Target, the ATP-cone domain of the transcriptional repressor NrdR from Neisseria meningitidis serogroup B: PAVIGPDKKRSPFNAQRLRNDLTAAARKSALTPEQIDETVRLTEHRLYTSGQRDIPSAALADMVLKELLRQDTEAAVRFAALHKRFDNPAD

Starting binder, a 114-residue nanobody (VHH): QVQLVESGGGLVQAEGSLRLSCLVSGDTSGVLLMGWYRQAPGKQREFVARIFWDGETEYADSVRGRFTISKDNSKKTLYLQMGSLQPEDTAVYYCRLVSHRDYWGQGTQVTVSS

Predicted starting complex, target first:
Amino acid sequence: PAVIGPDKKRSPFNAQRLRNDLTAAARKSALTPEQIDETVRLTEHRLYTSGQRDIPSAALADMVLKELLRQDTEAAVRFAALHKRFDNPAD
Amino acid sequence: QVQLVESGGGLVQAEGSLRLSCLVSGDTSGVLLMGWYRQAPGKQREFVARIFWDGETEYADSVRGRFTISKDNSKKTLYLQMGSLQPEDTAVYYCRLVSHRDYWGQGTQVTVSS
């Protein structure tokens, strides 16, 4: 599936980009590399089984945020902050 | 700052019902998740039910179909309606709220007798 940014630009889902964002969010949390990998895997699975061909980047970020909330609250808060800066070009 | 106060626990007969309440005071902006967890004697604290910022709910398999989580934003209260209670549901039930920080209540005891 494709990710639709706030500028309406389509790009393919990028698991490595998601992994990089999660790694940044995990710097001050107890998330292990295995938990990061699991979060990426579960998010990718949910995305492909959703039946959606295009997903807004905000909706993808929401999926990731929920998965982090299931696992680690501190990483979820940091990911939300990074997601806001990442989705805003002025940031 | 957020404070969580649980109420509604007590002693109830098997197959009975209880409704737990969690009153939220303080700044409720930016809430990502509210939920209920429980800890039975000799066990680790376990997830019971949660509700996300968008209203999506999730339940532990052991309570699905018997418990219902809901919230009333005007009253700043989270609820857990517990039906078909069994002795295995005996535990201290904790309210949780996640925003910029992870907040927990003090817990309320639920005891289900046979």

The starting site centered on a target helix that presented hydrophobic Leu65 and Leu69 among charged Asp62, Lys66 and Arg70. From the binder's CDR2, Phe52 and Trp53 lay against this helix, while Asp54 and Glu56 paired with Lys66, and Glu58 with Arg70. CDR1 Leu32 and Leu33 met Leu69, and CDR3 reached target Thr73. Numbering runs sequentially along each chain, with no antibody scheme, and every change below is in the binder.

All structures and all shifts in binding were computed, and none was checked by measurement. Each candidate was built on the incumbent, the best design up to that point, and compared with it.

In terms of predicted binding, p.Ser99Tyr left the binder on par with the incumbent. This CDR3 serine only grazed target Val77, and tyrosine did the same. The added ring apparently found nothing useful to rest on, and serine stayed.

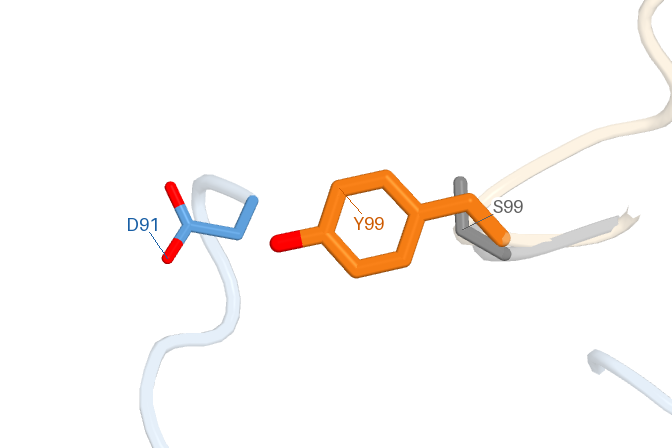
The p.Ser99Tyr site near target Asp91, with the old binder overlaid on the new pose and, as in all close-ups, the old side chain gray, the new one orange and target residues blue. These views use one predicted model apiece and draw its polar contacts as dashes; only those that persist from model to model count as bonds in the text.

If tested, p.Phe52Asn was expected to come out far behind the incumbent. In CDR2, Phe52 had rested against target Lys66, Leu69 and Arg70, and with asparagine the complex could not be modelled reliably. Lysine and arginine have long hydrocarbon stems, which can form a greasy surface with a neighboring leucine. A small polar amide was probably a poor cover for it.

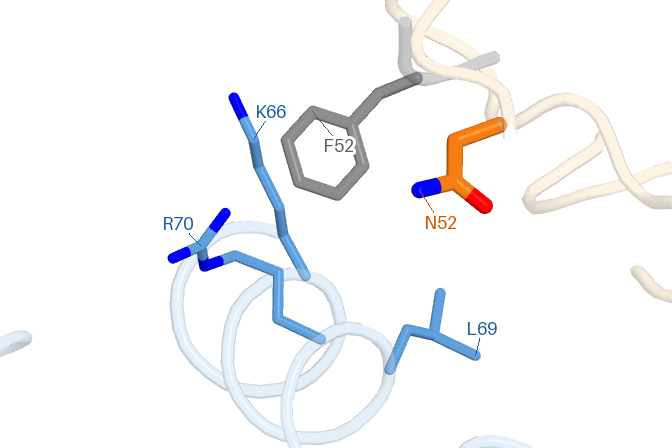
The p.Phe52Asn site with target Lys66, Leu69 and Arg70.

The next candidate combined p.Leu32Arg, p.Leu33Tyr and p.Arg96Gln, and predicted binding was greatly diminished. The CDR1 leucines had pressed against target Leu69, and CDR3 Arg96 had hydrogen-bonded to Thr73. No dependable binding arrangement emerged. Charge and bulk beside Leu69 were plausible problems, but the changes could not be judged separately.

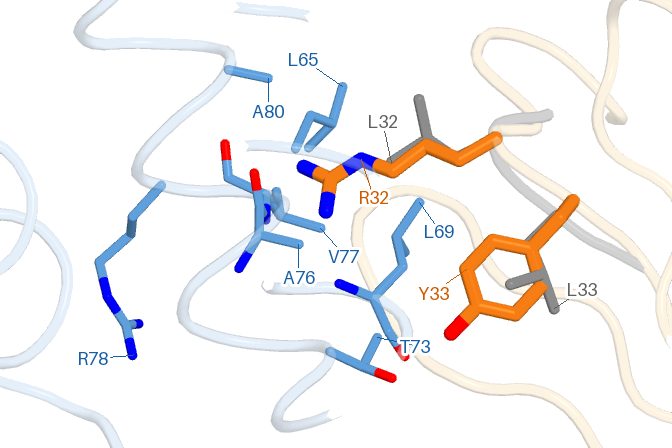
The p.Leu32Arg and p.Leu33Tyr sites overlaid on the earlier pose, among target residues including Leu65, Leu69 and Val77.

For target binding, p.Leu32Trp was predicted to make the binder far inferior to the incumbent. Leucine's contact with target Leu69 gave way to an uncertain placement of the whole nanobody. Since tryptophan is also hydrophobic, the likely trouble was shape: a broad, rigid ring system needs much more room than leucine.

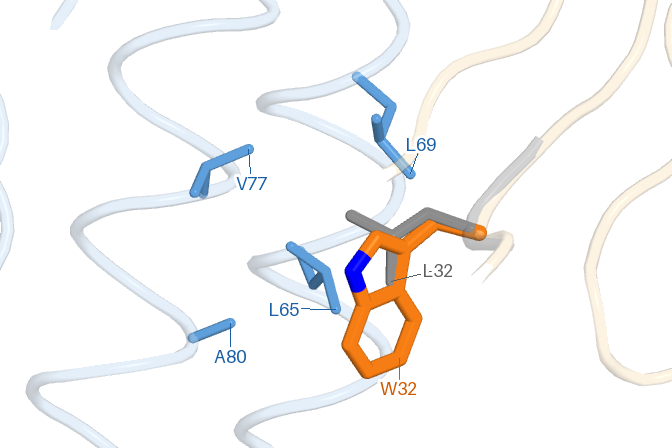
The p.Leu32Trp site overlaid on the earlier pose, with target Leu65, Leu69, Val77 and Ala80.

A binder carrying p.Trp53Val was expected to fall behind the incumbent. This CDR2 tryptophan had spread across target Asp62, Leu65, Lys66 and Leu69, whereas valine kept no consistent contact. Valine preserved the hydrophobic character but presumably lacked the reach to span neighboring helical turns.

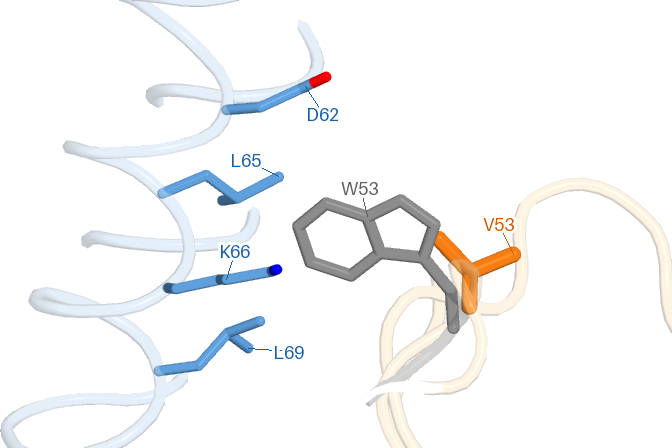
The p.Trp53Val site with target Asp62, Leu65, Lys66 and Leu69.

When p.Phe52Tyr, p.Trp53Tyr and p.Glu56Pro were examined together, modelled binding dropped sharply. The original rings had covered the target helix from Asp62 to Arg70, and Glu56 had formed a salt bridge with Lys66. The candidate could not be placed with confidence, even though both positions remained aromatic. The added hydroxyls, the missing charge or proline's constraint on CDR2 could each have contributed.

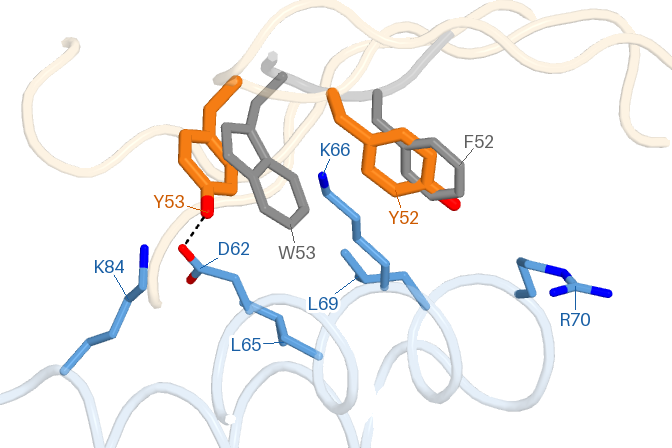
The p.Phe52Tyr and p.Trp53Tyr sites with target residues including Asp62, Lys66, Leu69 and Arg70.

In predicted binding, p.Trp53Ser made the binder inferior to the incumbent. Like valine, serine gave up tryptophan's hold on target Asp62, Leu65, Lys66 and Leu69. A small polar residue and a small hydrophobic one had now fared alike, which pointed to lost surface area as the common cause.

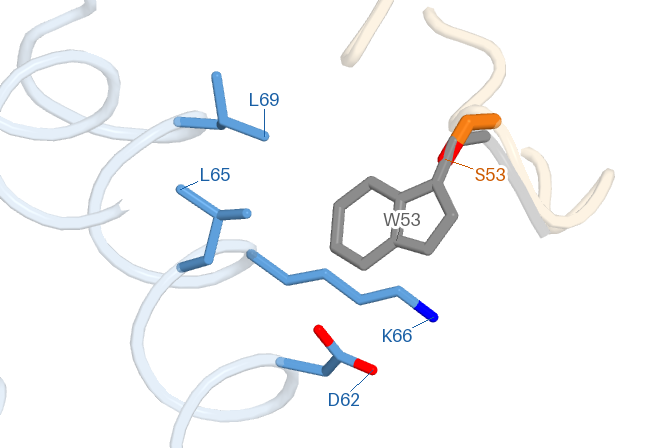
The p.Trp53Ser site with target Asp62, Leu65, Lys66 and Leu69.

If put to the test, p.Arg101Ser was expected to come out ahead of the incumbent. Neither residue at this CDR3 position touched the target consistently, but the nanobody shifted. Binder Arg96, Val98 and Asp102 left target Thr73, while Leu32 gained Ala81 and Lys84, and framework Tyr37 hydrogen-bonded to Asp72. The benefit seemed to be indirect, and the contacts did not reveal why the binder moved. This candidate became the incumbent.

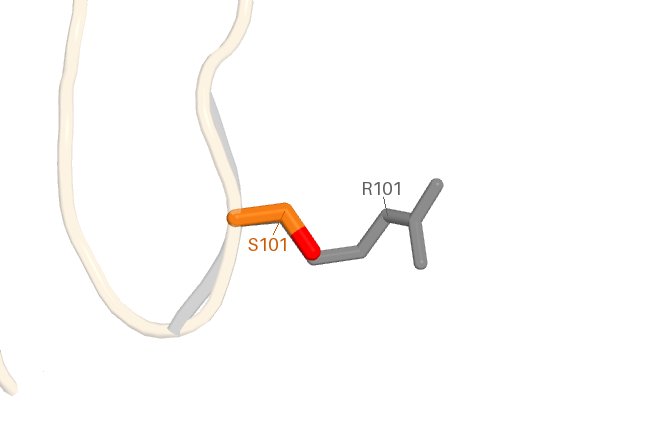
The p.Arg101Ser site, with the old binder overlaid on the new pose and no target residue near enough to draw.

Next came p.Leu32Val, p.Leu33Ala and p.Glu58Asn together, and predicted binding was enhanced. Val32 kept leucine's contacts with target Leu69, Ala81 and Lys84 and added Phe86. Ala33 only brushed Leu69, and Asn58 gave up the CDR2 glutamate's salt bridge with Arg70, hardly touching it.

Nearby, binder Arg50 left its like-charged neighbor, target Arg70, to form a salt bridge with Asp72 and a hydrogen bond to the Leu69 backbone. Binder Glu56 settled against Lys66, while His100 lost a hydrogen bond to target Arg85. Smaller side chains may have let the surfaces fit more closely, although no single change could be credited. All three were carried into the new incumbent.

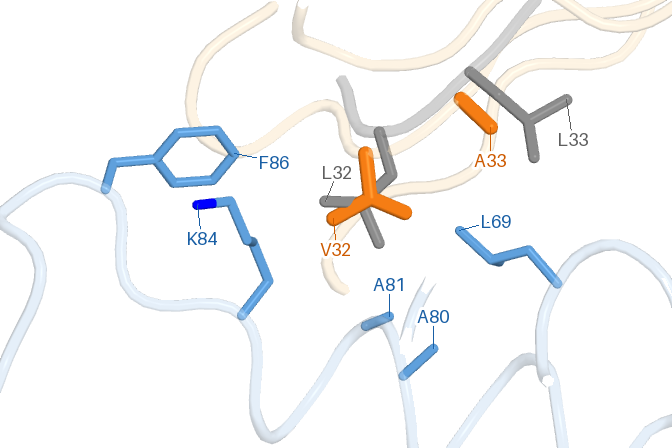
The p.Leu32Val and p.Leu33Ala sites with target Leu69, Ala80, Ala81, Lys84 and Phe86.

As for p.Glu56Ser, the prediction made it far inferior to the incumbent. Glu56 by now lay along target Lys66 and formed salt bridges with it and Arg70, whereas serine offered just a hydrogen bond to Lys66. The binder also shifted, and the backbones of its Ser99 and His100 lost their hydrogen bonds to target Arg78. A long acidic side chain seemed to steady the whole arrangement, perhaps more so with Glu58 gone.

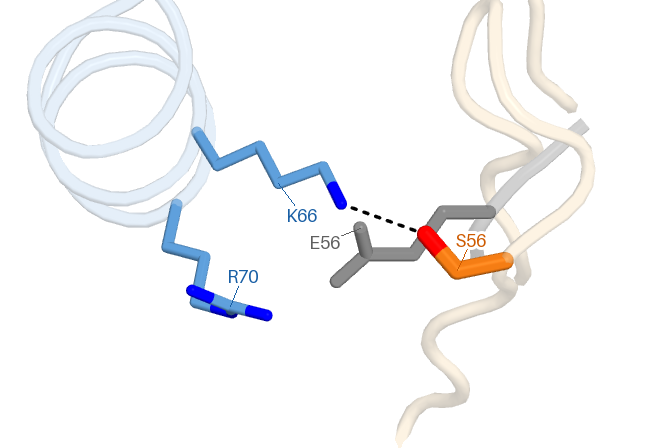
The p.Glu56Ser site with target Lys66 and Arg70.

A candidate with p.Arg50Tyr, p.Glu56Tyr and p.Ser101His was expected to finish far behind the incumbent. No trustworthy complex was obtained. Tyrosines could not reproduce the salt bridges from Arg50 to target Asp72 or from Glu56 to Lys66 and Arg70, whereas Ser101 had only skimmed Arg78. The lost charges were the likelier cause, though this was not isolated.

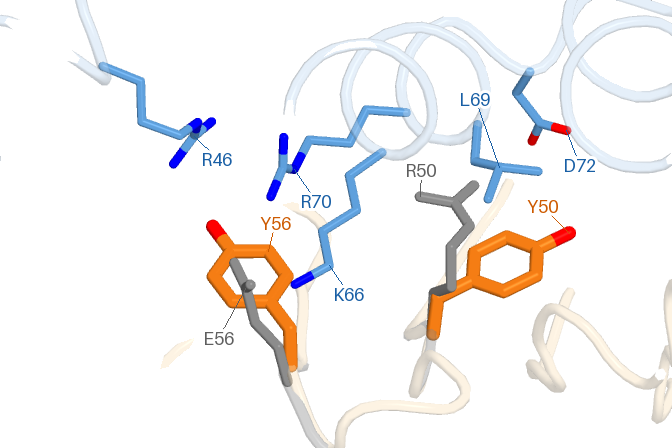
The p.Arg50Tyr and p.Glu56Tyr sites overlaid on the earlier pose, with target residues including Lys66, Arg70 and Asp72.

Then p.Ser99Gly was examined, and computed binding was heavily reduced. Ser99 had hydrogen-bonded to target Arg78 through its backbone. With glycine the binder moved, position 99 merely grazed target Leu65 and Ala80, and neighboring His100 also let go of Arg78. Glycine can make the same backbone bond, so its flexibility may have unsettled CDR3. That would fit the earlier tolerance of tyrosine, albeit in a different pose.

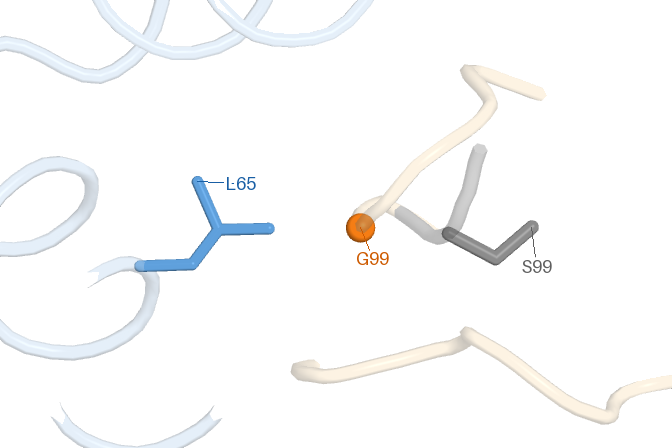
The p.Ser99Gly site near target Leu65, with the old binder overlaid on the new pose.

In terms of modelled binding, the reversion p.Ser101Arg was on par with the incumbent. Serine and arginine each made only glancing contact with target Arg78. The earlier advantage of serine therefore seemed to depend on context, and no longer showed after the changes at 32, 33 and 58. Serine was retained.

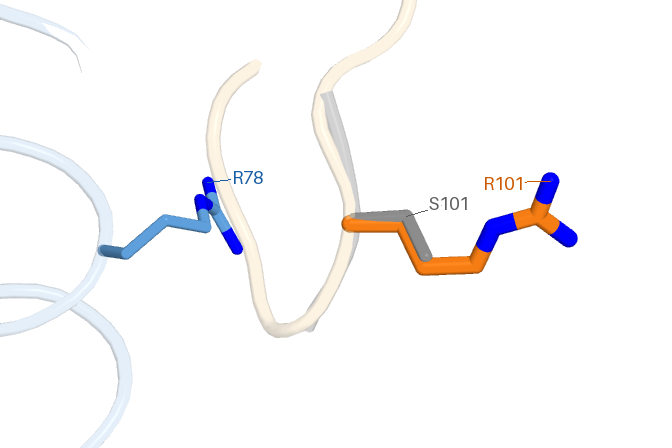
The p.Ser101Arg site with target Arg78.

If tested together, p.Gly30Ile, p.Asp54Asn and p.Val98Tyr were expected to trail the incumbent by a wide margin. CDR1 Gly30 had been at the edge of target Phe86, Asp54 had paired with Lys66, and CDR3 Val98 had sat against Val77. The candidate had no convincing placement. Crowding by the larger residues and neutralization of the aspartate were both possible explanations.

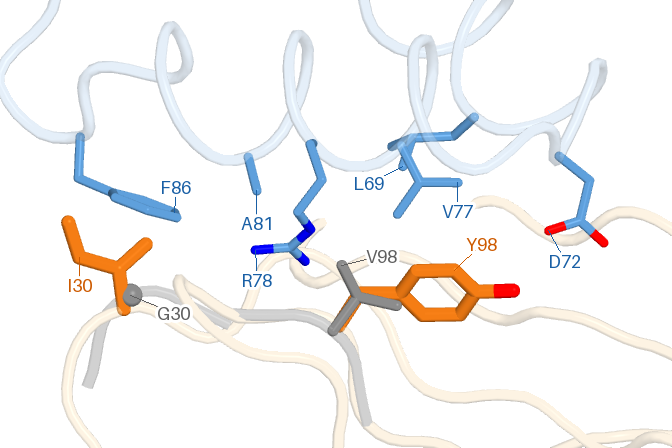
The p.Gly30Ile and p.Val98Tyr sites overlaid on the earlier pose, with target residues including Val77, Arg78 and Phe86.

With p.Asp54Asn, p.Glu56Asp and p.Ser99Ile, predicted binding was severely weakened. The incumbent's CDR2 salt bridges to target Lys66 and Arg70, and its Ser99 backbone bond to Arg78, gave way to an unresolved pose. One acid had been neutralized and the other shortened, which may have left the basic patch poorly matched. Branched isoleucine could equally have disturbed CDR3.

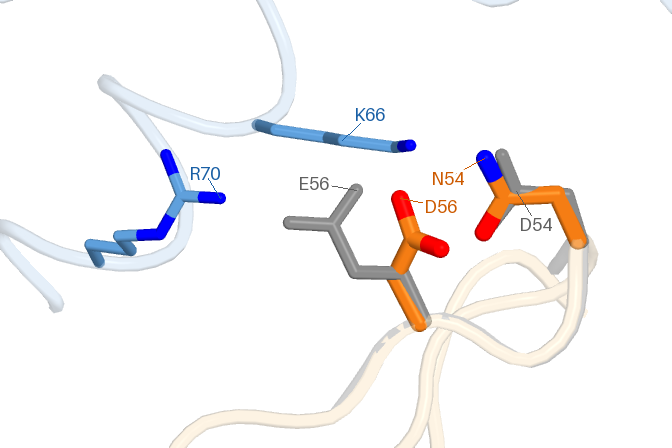
The p.Asp54Asn and p.Glu56Asp sites overlaid on the earlier pose, with target Lys66 and Arg70.

For binding the target, p.Ala33Thr, p.Arg50Tyr and p.Phe52Leu together were predicted to be far inferior to the incumbent. Ala33 had lightly touched target Leu69, Arg50 had engaged Leu69 and Asp72, and Phe52 had covered Lys66, Leu69 and Arg70. Again the modelling found no reliable fit. All three changes bordered Leu69, and the set removed both a charge pair and a flat ring, so the cause remained ambiguous.

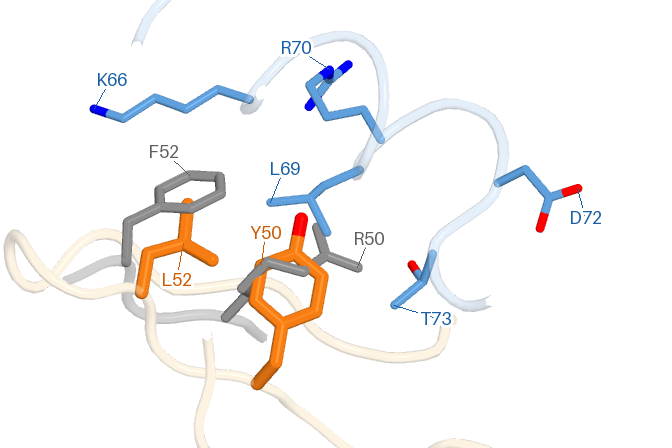
The p.Arg50Tyr and p.Phe52Leu sites with target residues including Lys66, Leu69, Arg70 and Asp72.

If tested, p.Val32Ile was expected to come out level with the incumbent. Isoleucine kept valine's contacts with target Leu69, Ala81, Lys84 and Phe86 and added Ala80, while binder Ser99 lost its backbone bond to Arg78. There was evidently room for an extra carbon, with gain and loss perhaps cancelling. Valine stayed.

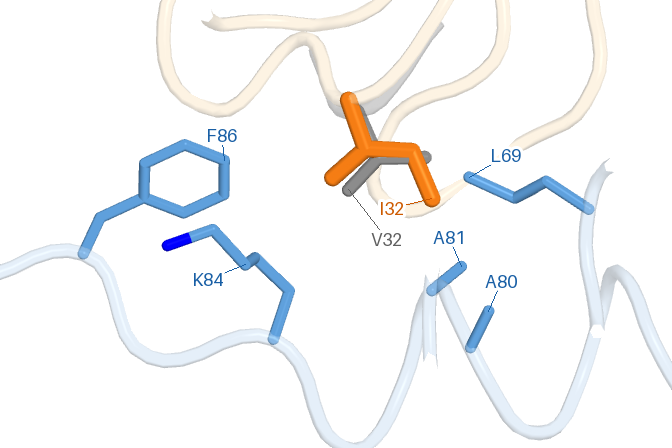
The p.Val32Ile site with target Leu69, Ala80, Ala81, Lys84 and Phe86.

The best design overall carried p.Leu32Val, p.Leu33Ala, p.Glu58Asn and p.Arg101Ser. It was predicted to bind far better than the starting nanobody, and its interface was modelled with confidence.

Final sequence: QVQLVESGGGLVQAEGSLRLSCLVSGDTSGVVAMGWYRQAPGKQREFVARIFWDGETNYADSVRGRFTISKDNSKKTLYLQMGSLQPEDTAVYYCRLVSHSDYWGQGTQVTVSS

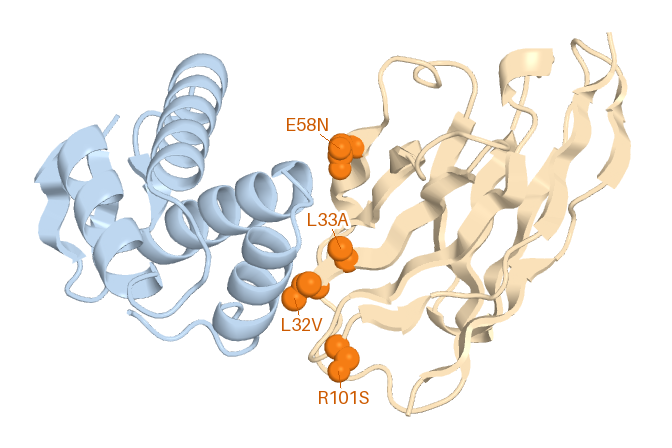
The whole final complex, with the target pale blue, the binder pale orange and side chains that differ from the start as orange spheres.

Against this target, the predictions favored hydrophobic cover around Leu69, bordered by matching charges. Binder position 32 suited a modest aliphatic residue, valine or isoleucine, facing target Leu69, Ala81, Lys84 and Phe86. Position 52 favored phenylalanine over the Lys66 to Arg70 stretch. Position 53 favored tryptophan, which in the final model reached target Asp62, Lys66, Lys84 and Phe86.

Among the charges, the clearest predicted preference was for binder Glu56 against target Lys66 and Arg70, with Asp54 also pairing with Lys66. Target Asp72 was met by binder Arg50, Arg96 and Tyr37. In CDR3, Val98 rested on target Val77, while Asp102 and the backbones of Ser99 and His100 held Arg78. Support for these partners, apart from Glu56 and Ser99, came from modelled contacts or combined changes only.

The predictions argued against tryptophan at 32, asparagine at 52, small residues at 53, serine at 56 and glycine at 99. Position 101 was permissive in the final setting, and the large leucine at 33 and the acid at 58 could be given up as part of a better-fitting set.